User: The target is a GIY-YIG nuclease family protein from Actinomycetes: MDNETYLALSRICGHHLLRPCPGPYEIDPEEMPTASAAVYIAADERNQVCYVGSVCRPKDPEGLASHVREYLKAVQKTARWRYLYVLPLRSNTAEAEVRGIAGEVSGWLLPYDRERWSDSD

The starting design is a 90-residue minibinder: MTPVIITIVYRGRDGEHVVRVRVDSDVMTVRVGDAIVDVYRSGNVFLVKIRRSDGVTINFSIRREGNRARVTYDANDPDVRIERVRVREV

Backbone model:
């Protein structure tokens, strides 16, 4: 995903955006931007978007990093993930809004694993 | 920023529709007929969502490249067909 596309997607967040974090980031909890809430965009080694997800942990200032650490244990789901693009959100963003932003972002990116993995989250 | 006019012509179940939007800011929401159109812009990239009153939505990713536009789209109705997308400077 190029920088202009990332910045255009960041506009979807409106005033909820904590700050732009142009990426990509490698899939490593230690490299994640500090944020308790975020929308994240997983891409494979060819930089193709495979998944869009979200995290909302208002009591955990490192919620994104914690979420990535937990998801790396889901080997089948994350086996192809090589990069994350991150839209960090303000800690007071309601969970429904965080999930809504992720859904909006997914509508433009069309992640190829969105139908393979359940939307139980 | 340089204002542009985006013209989208698409066909749905009820026929042909023309959406014409002047884009002069990074974030816009405008009503066009019975549809709401959201636009998110950075440079030459335009993310455009048409939300019809009947629940049909169409998401466009538009990149202006010189005199041409590269377009991808997705709609929640398989009968939607995009006939033309044009981006012109004002």
């Amino acid at each position: 995903m190029d920088n202009e596309t990332y910045l255009a997607l960041s506009r979807i967040c409106g005033h909820h955006l904590l700050r732009p974090c142009p990426g990509p980031y490698e899939i490593d909890p230690e490299e994640m931007p500090t944020a308790s809430a975020a929308v994240y965009i997983a891409a494979d080694e060819r930089n193709q978007v495979c998944y869009v997800g979200s995290v909302c942990r208002p009591k955990d200032p490192e919620g994104l990093a914690s979420h990535v650490r937990e998801y790396l244990k889901a080997v089948q789901k994350t086996a192809r993930w090589r990069y994350l693009y991150v839209l960090p959100l303000r800690s007071n963003t309601a969970e429904a809004e965080v999930r809504g932003i992720a859904g909006e972002v997914s509508g433009w990116l069309l992640p190829y694993d969105r139908e393979r993995w359940s939307d139980s989250d | 920023m340089t204002p542009v006019i985006i013209t989208i012509v698409y066909r749905g179940r009820d026929g042909e529709h023309v959406v014409r939007v002047r884009v002069d800011s990074d974030v816009m929401t405008v009503r066009v007929g019975d549809a709401i159109v959201d636009v998110y812009r950075s440079g030459n990239v335009f993310l455009v969502k048409i939300r019809r009153s009947d629940g049909v939505t169409i998401n466009f990713s538009i990149r202006r490249e010189g005199n041409r536009a590269r377009v991808t789209y997705d709609a929640n109705d398989p009968d939607v067909r995009i006939e033309r997308v044009r981006v012109r400077e004002v």

Where do they meet?

Model: The binder's strands lie across a mostly helical patch of the target, where hydrophobic Ala8, Leu9, Ile12 and Trp108 sit among charged Glu4, Arg11 and Glu104. All structures and binding outcomes here are computed, not measured.

User: The first step swaps two binder residues, Y40E and D74R. Tyr40 rests against target Arg11, Ile12 and Trp108, and Asp74 against Leu110. Where does the variant land relative to the start?

Model: Far below it, with no reliable binding mode predicted. Replacing an aromatic ring with a charge beside hydrophobic residues probably hurts, though the charge reversal at 74 may contribute. The start remains the working design.

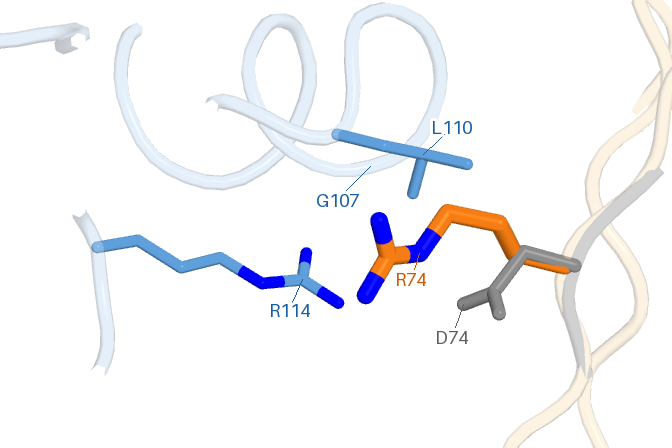
D74R on the earlier pose near target Leu110 and Arg114, with the old side chain gray, the new one orange and target residues blue. Throughout, dashed lines are the polar contacts of just the one model drawn; some don't hold up in repeat predictions, and the text doesn't count them.

User: Binder Val45 touches target Glu4, and Phe60 makes a backbone hydrogen bond to target Trp108. Is the interaction likely to be reinforced by V45T and F60L?

Model: Yes, it is predicted to be reinforced, and both swaps enter the working design. Thr45 adds a hydrogen bond to Glu4, while Leu60 keeps the backbone bond. The binder shifts, its Asn59 bonding to the backbone of target Gly107 and its Arg63 losing a bond to target Thr5. Either swap could be responsible.

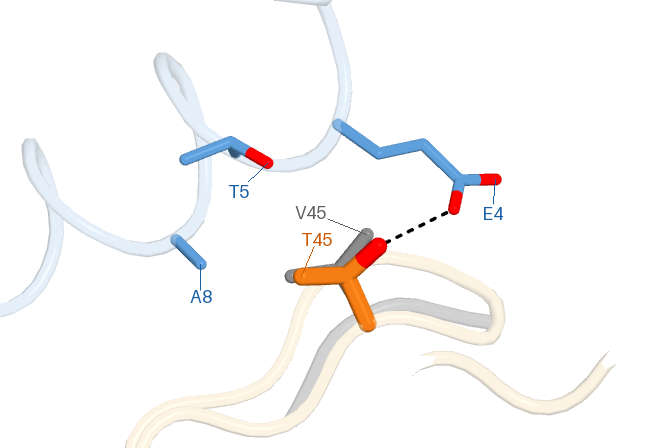
V45T beside target Glu4, Thr5 and Ala8.

User: Next come Y40K and L47E. Binder Leu47 lies against target Ala8, Leu9 and Trp108, sharing that tryptophan with Tyr40. Is this a stronger or weaker binder?

Model: Much weaker in the prediction, which finds no convincing complex. Two charges facing a hydrophobic patch would probably shed water with little compensation.

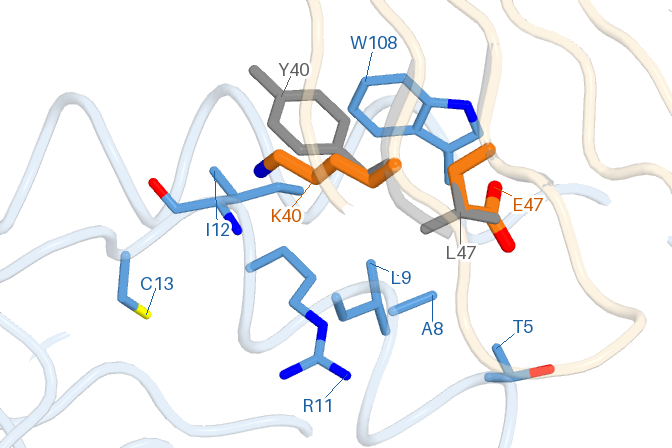
Y40K and L47E on the earlier pose, near target Ala8, Ile12 and Trp108.

User: Binder Arg70 has no consistent contact, and Thr72 only grazes target Leu110 and Pro111. Should R70K with T72F be considered a gain-of-binding variant?

Model: No, predicted binding is about unchanged, so neither is kept. Phe72 reaches target Arg114 and Arg116, and Lys70 brushes Trp117 and Ser118. Binder Val48 loses a backbone hydrogen bond to target Trp108, perhaps offsetting the added packing.

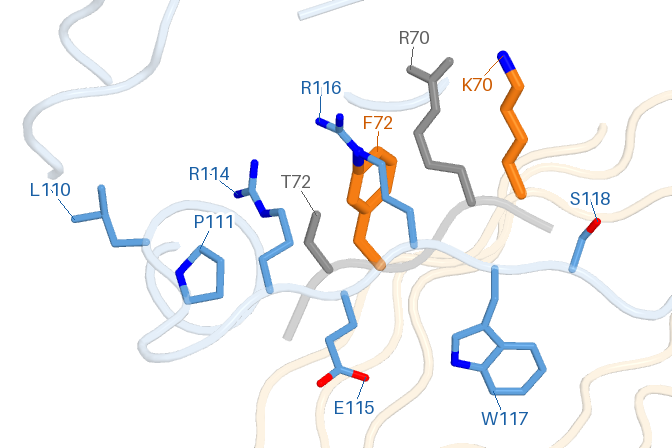
R70K and T72F near target Arg114, Arg116 and Trp117.

User: Binder Thr45 hydrogen-bonds to target Glu4, while loop residue Asp79 has no lasting contact. If T45V and D79Y were the only differences, would binding remain the same?

Model: No, it is predicted to increase, and both are carried forward. The restored Val45 touches Glu4 without the hydrogen bond, and Tyr79 finds no regular partner. Binder Arg63 regains its bond to target Thr5, while Asn59 loses its bond to Gly107. These contacts don't explain the gain, but the threonine's bond appears dispensable.

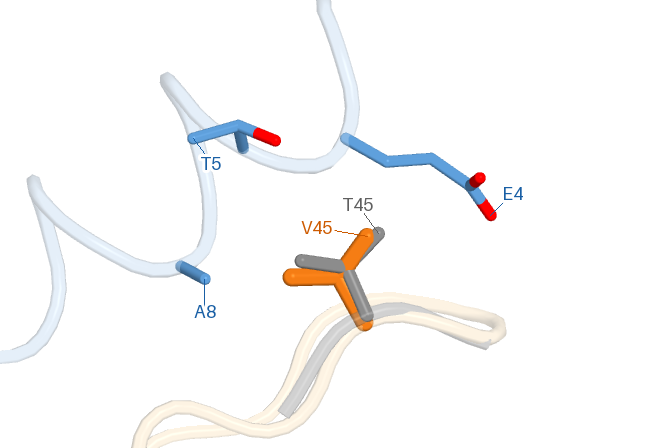
T45V beside target Glu4, Thr5 and Ala8.

User: Binder Ser42 nestles against target Glu4, Leu7 and Ala8, and Leu60 has its backbone bond to Trp108. With S42A and L60A, would you call the result stronger or weaker?

Model: Weaker, as modelled, so both are dropped. Ala42 retains Leu7 and Ala8 but loses Glu4, and Ala60 keeps the backbone bond. The cost may come from the missing hydroxyl, or from a smaller side chain supporting strand 6 less well.

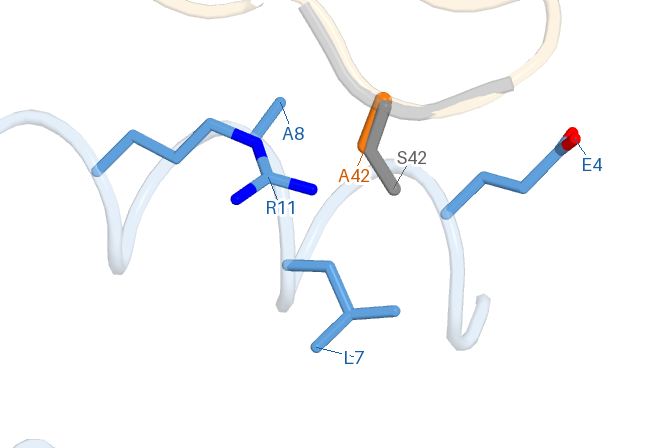
S42A among target Glu4, Leu7 and Ala8.

User: Y40M and N59H alter the binder's tyrosine on target Arg11, Ile12 and Trp108, and its asparagine on Gly107 and Trp108. Where does this variant land against the working design?

Model: Far below, and the prediction cannot settle on a placement. Methionine is hydrophobic, so Tyr40 may matter for its flat ring or hydroxyl too, although the bulkier His59 could also be at fault.

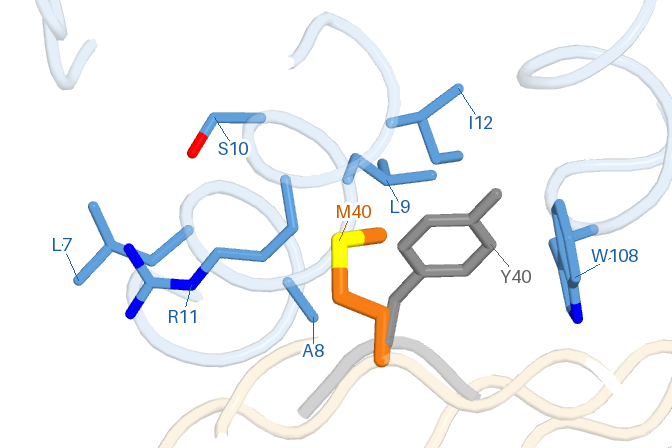
Y40M on the earlier pose, near target Arg11, Ile12 and Trp108.

User: Are S42K and N59T likely to reinforce the interaction, given that Ser42 meets target Glu4, Leu7 and Ala8, and Asn59 meets Gly107 and Trp108?

Model: No, they are expected to undermine it severely, leaving no dependable pose. Lysine may be too long to fit so close to the helix, and branched threonine may sit poorly against Gly107.

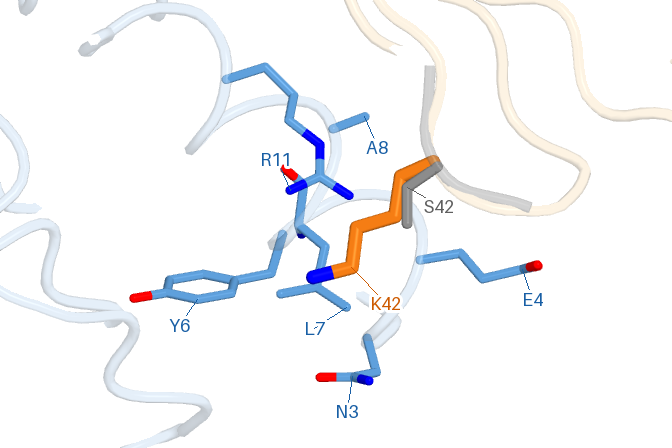
S42K on the earlier pose, near target Glu4, Leu7 and Ala8.

User: Asp26, in a binder loop, forms a salt bridge with target Arg11, and Asp74 touches target Leu110. Is D26E with D74R stronger or weaker than the working design?

Model: Far weaker by prediction, with the docking uncertain. Glutamate keeps the charge but changes its reach, and Arg74 might be repelled by nearby target Arg114. Both steps containing D74R fare badly, though neither isolates it.

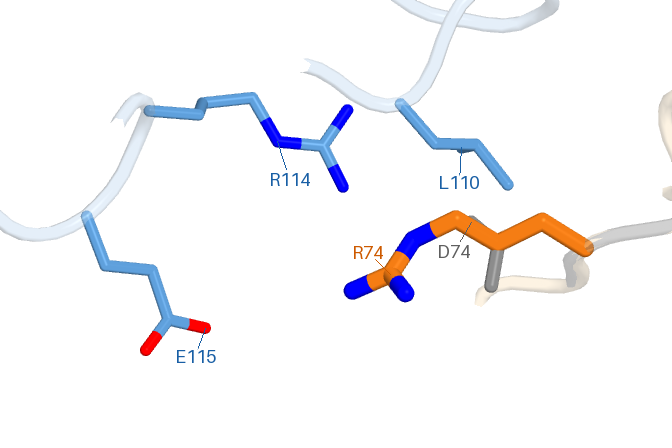
D74R on the earlier pose, near target Leu110, Arg114 and Glu115.

User: S42G and L47V shorten the serine on target Glu4, Leu7 and Ala8 and the leucine on Ala8, Leu9 and Trp108. Does that count as a gain of binding?

Model: No, it is a large predicted loss. Gly42 only skims its neighbours, and Val47 no longer reaches Leu9. The binder shifts, its Tyr40 and Val48 losing their contacts with target Trp108, and its Asn59 leaving Gly107. The smaller residues probably fill the interface too poorly to hold the sheet in place.

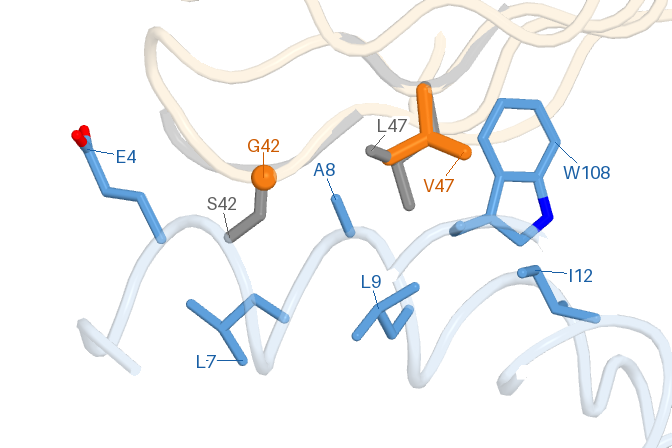
S42G and L47V near target Leu7, Ala8, Leu9 and Trp108.

User: Binder Lys49 forms a salt bridge with target Glu104 and, like Leu47, leans on Trp108. If only L47I and K49Y were made, would binding stay the same?

Model: No, computed binding falls sharply, and no trustworthy complex emerges. Tyrosine cannot supply the salt bridge, and isoleucine branches closer to the backbone than leucine, which may spoil the fit.

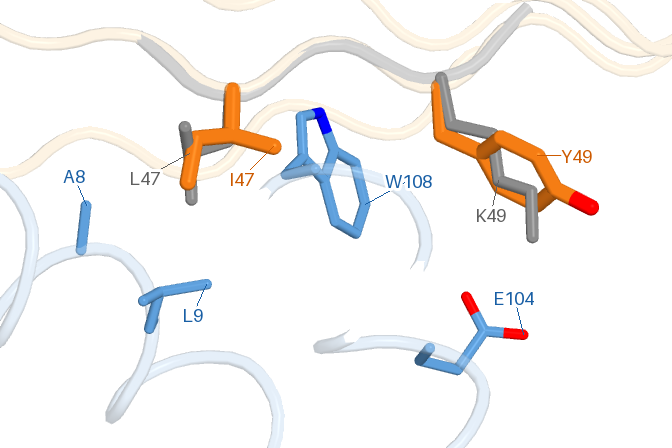
L47I and K49Y on the earlier pose, near target Leu9, Glu104 and Trp108.

User: Another step pairs D26E with S42A, at the salt bridge to target Arg11 and the serine against target Glu4, Leu7 and Ala8. Would you call that stronger or weaker?

Model: Much weaker, as predicted. Yet Glu26 keeps the salt bridge and Ala42 touches the same residues, so the contacts offer little explanation. S42A costs less when paired with L60A, hinting that the longer acid at 26 is unfavorable.

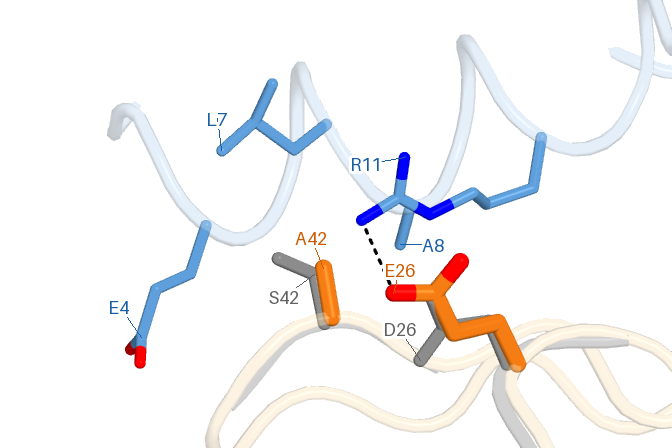
D26E and S42A near target Glu4, Ala8 and Arg11.

User: L47V and D74M change the leucine facing target Ala8, Leu9 and Trp108 and the aspartate facing Leu110. Where does this variant land?

Model: Far below the working design, without a clear predicted pose. Both variants with Val47 do poorly, consistent with a need for leucine's reach, though removing the charge at 74 may matter too.

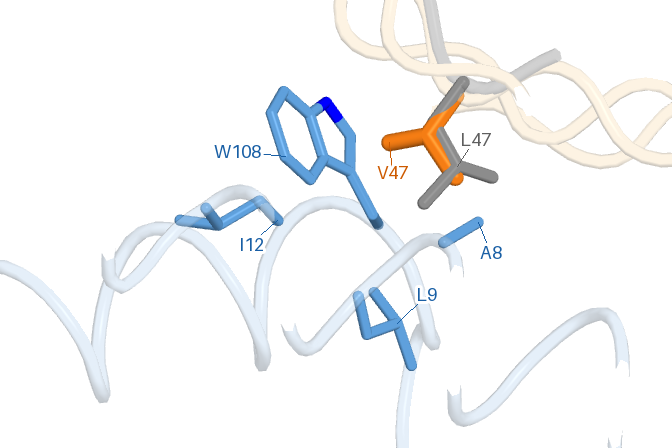
L47V near target Ala8, Leu9, Ile12 and Trp108.

User: Would D26P and L47H reinforce the interaction? They replace the partner of target Arg11 and that same leucine on the hydrophobic patch.

Model: No, they are predicted to weaken it greatly, and the binder has no well-defined position. Proline removes the salt bridge and constrains the loop, while histidine is probably too polar for the patch.

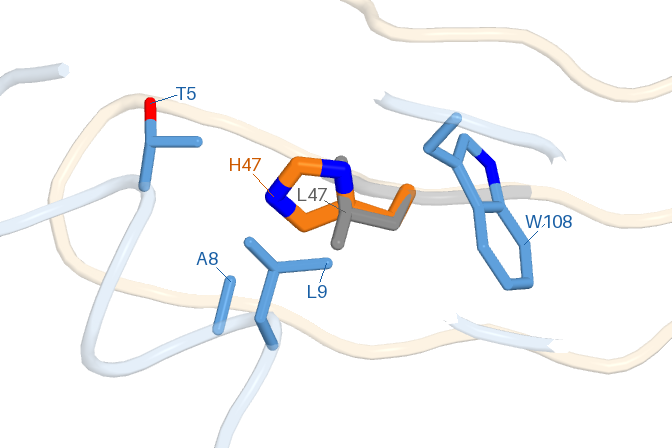
L47H on the earlier pose, near target Ala8, Leu9 and Trp108.

User: Binder Val45 contacts target Glu4, and Asn59 contacts target Gly107 and Trp108. Is V45N with N59V a stronger or weaker binder?

Model: Far weaker in the modelling, with no credible arrangement. Valine and threonine at 45 both favor strands, which asparagine does less well. At 59, valine removes an amide able to bond to the target's backbone. Either could explain the drop.

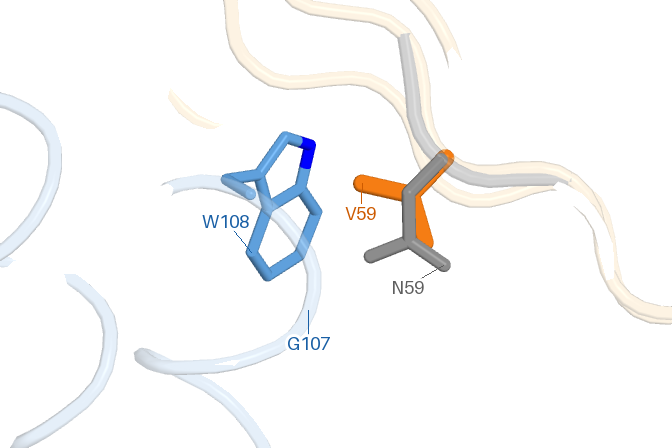
N59V on the earlier pose, beside target Gly107 and Trp108.

User: Binder Ser61 just brushes target Trp108, while Arg63 forms salt bridges with target Asp2 and Glu4 and a hydrogen bond to Thr5. Should S61L with R63H be considered a gain-of-binding variant?

Model: Yes, it gains predicted binding and becomes the working design. His63 hydrogen-bonds to Asp2 and Thr5, and Leu61 lightly touches Thr5 and Trp108. As the pose shifts, binder Ser42 bonds to target Glu4, Val45 meets Thr5 and Leu47 reaches Ile12, though binder Asn44 loses its backbone bond to Glu4. Better seating may outweigh the lost salt bridges, but neither swap can be credited alone.

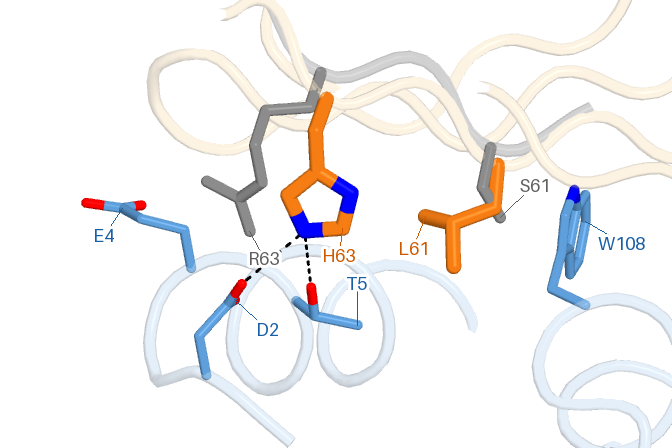
S61L and R63H near target Asp2, Glu4, Thr5 and Trp108.

User: Binder Asp74 now has a salt bridge with target Arg114 besides touching Leu110, and Leu60 retains its backbone bond to Trp108. With L60K and D74P, would binding remain the same?

Model: No, it is expected to decrease steeply, so neither is kept. Pro74 touches Leu110 without the salt bridge, and Lys60 only grazes Trp108. Binder Tyr40 and Val48 also lose their hold on that tryptophan. Proline may distort strand 7, or lysine may unsettle strand 6.

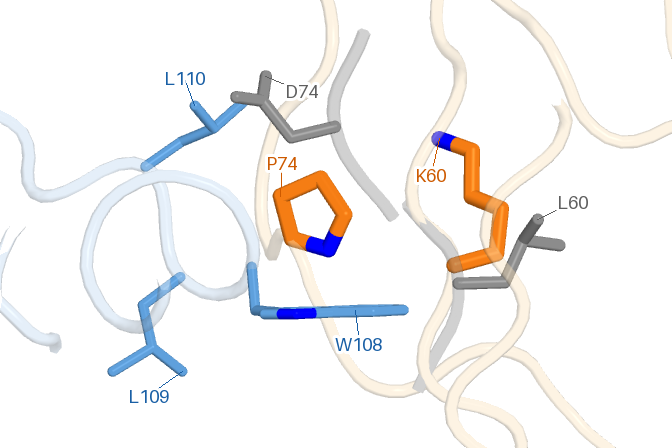
L60K and D74P near target Trp108, Leu109 and Leu110.

User: Which design ranks highest overall?

Model: The one carrying F60L, S61L, R63H and D79Y: MTPVIITIVYRGRDGEHVVRVRVDSDVMTVRVGDAIVDVYRSGNVFLVKIRRSDGVTINLLIHREGNRARVTYDANDPYVRIERVRVREV

It is predicted to bind far better than the start, with a confidently modelled interface.

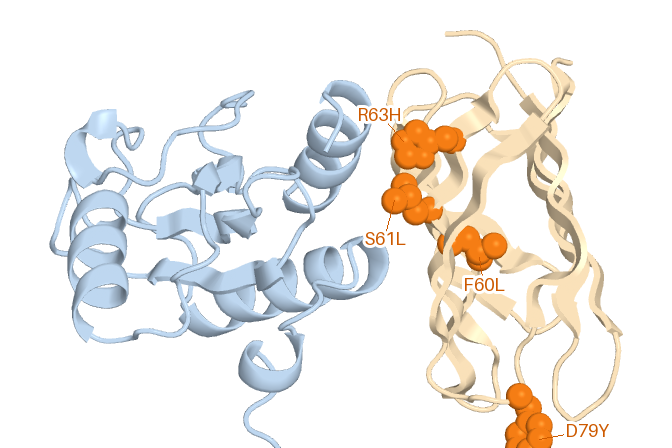
The final complex, with the target pale blue, the binder pale orange and side chains that differ from the start as orange spheres.

User: What does this target want from a binder?

Model: The predictions favor a sheet seated closely around target Trp108, with backbone hydrogen bonds from binder positions 48 and 60. An aromatic Tyr40 and a full-length Leu47 cover the hydrophobic patch. Nearby, they favor small, polar Ser42, a strand-forming valine or threonine at 45, and the amide of Asn59 against target Gly107.

Around that center, binder Asp26, Lys49 and Asp74 pair with target Arg11, Glu104 and Arg114, respectively. Binder His63 hydrogen-bonds near the start of the target chain, accompanied in the best design by leucines at 60 and 61.

Because the swaps come in pairs, each preference is an inference. Still, the predictions argue against charges at 40 or 47, reshaping Leu47, enlarging or trimming Ser42, replacing Tyr40 or Asn59, and disturbing the charged residues at 26, 49 and 74.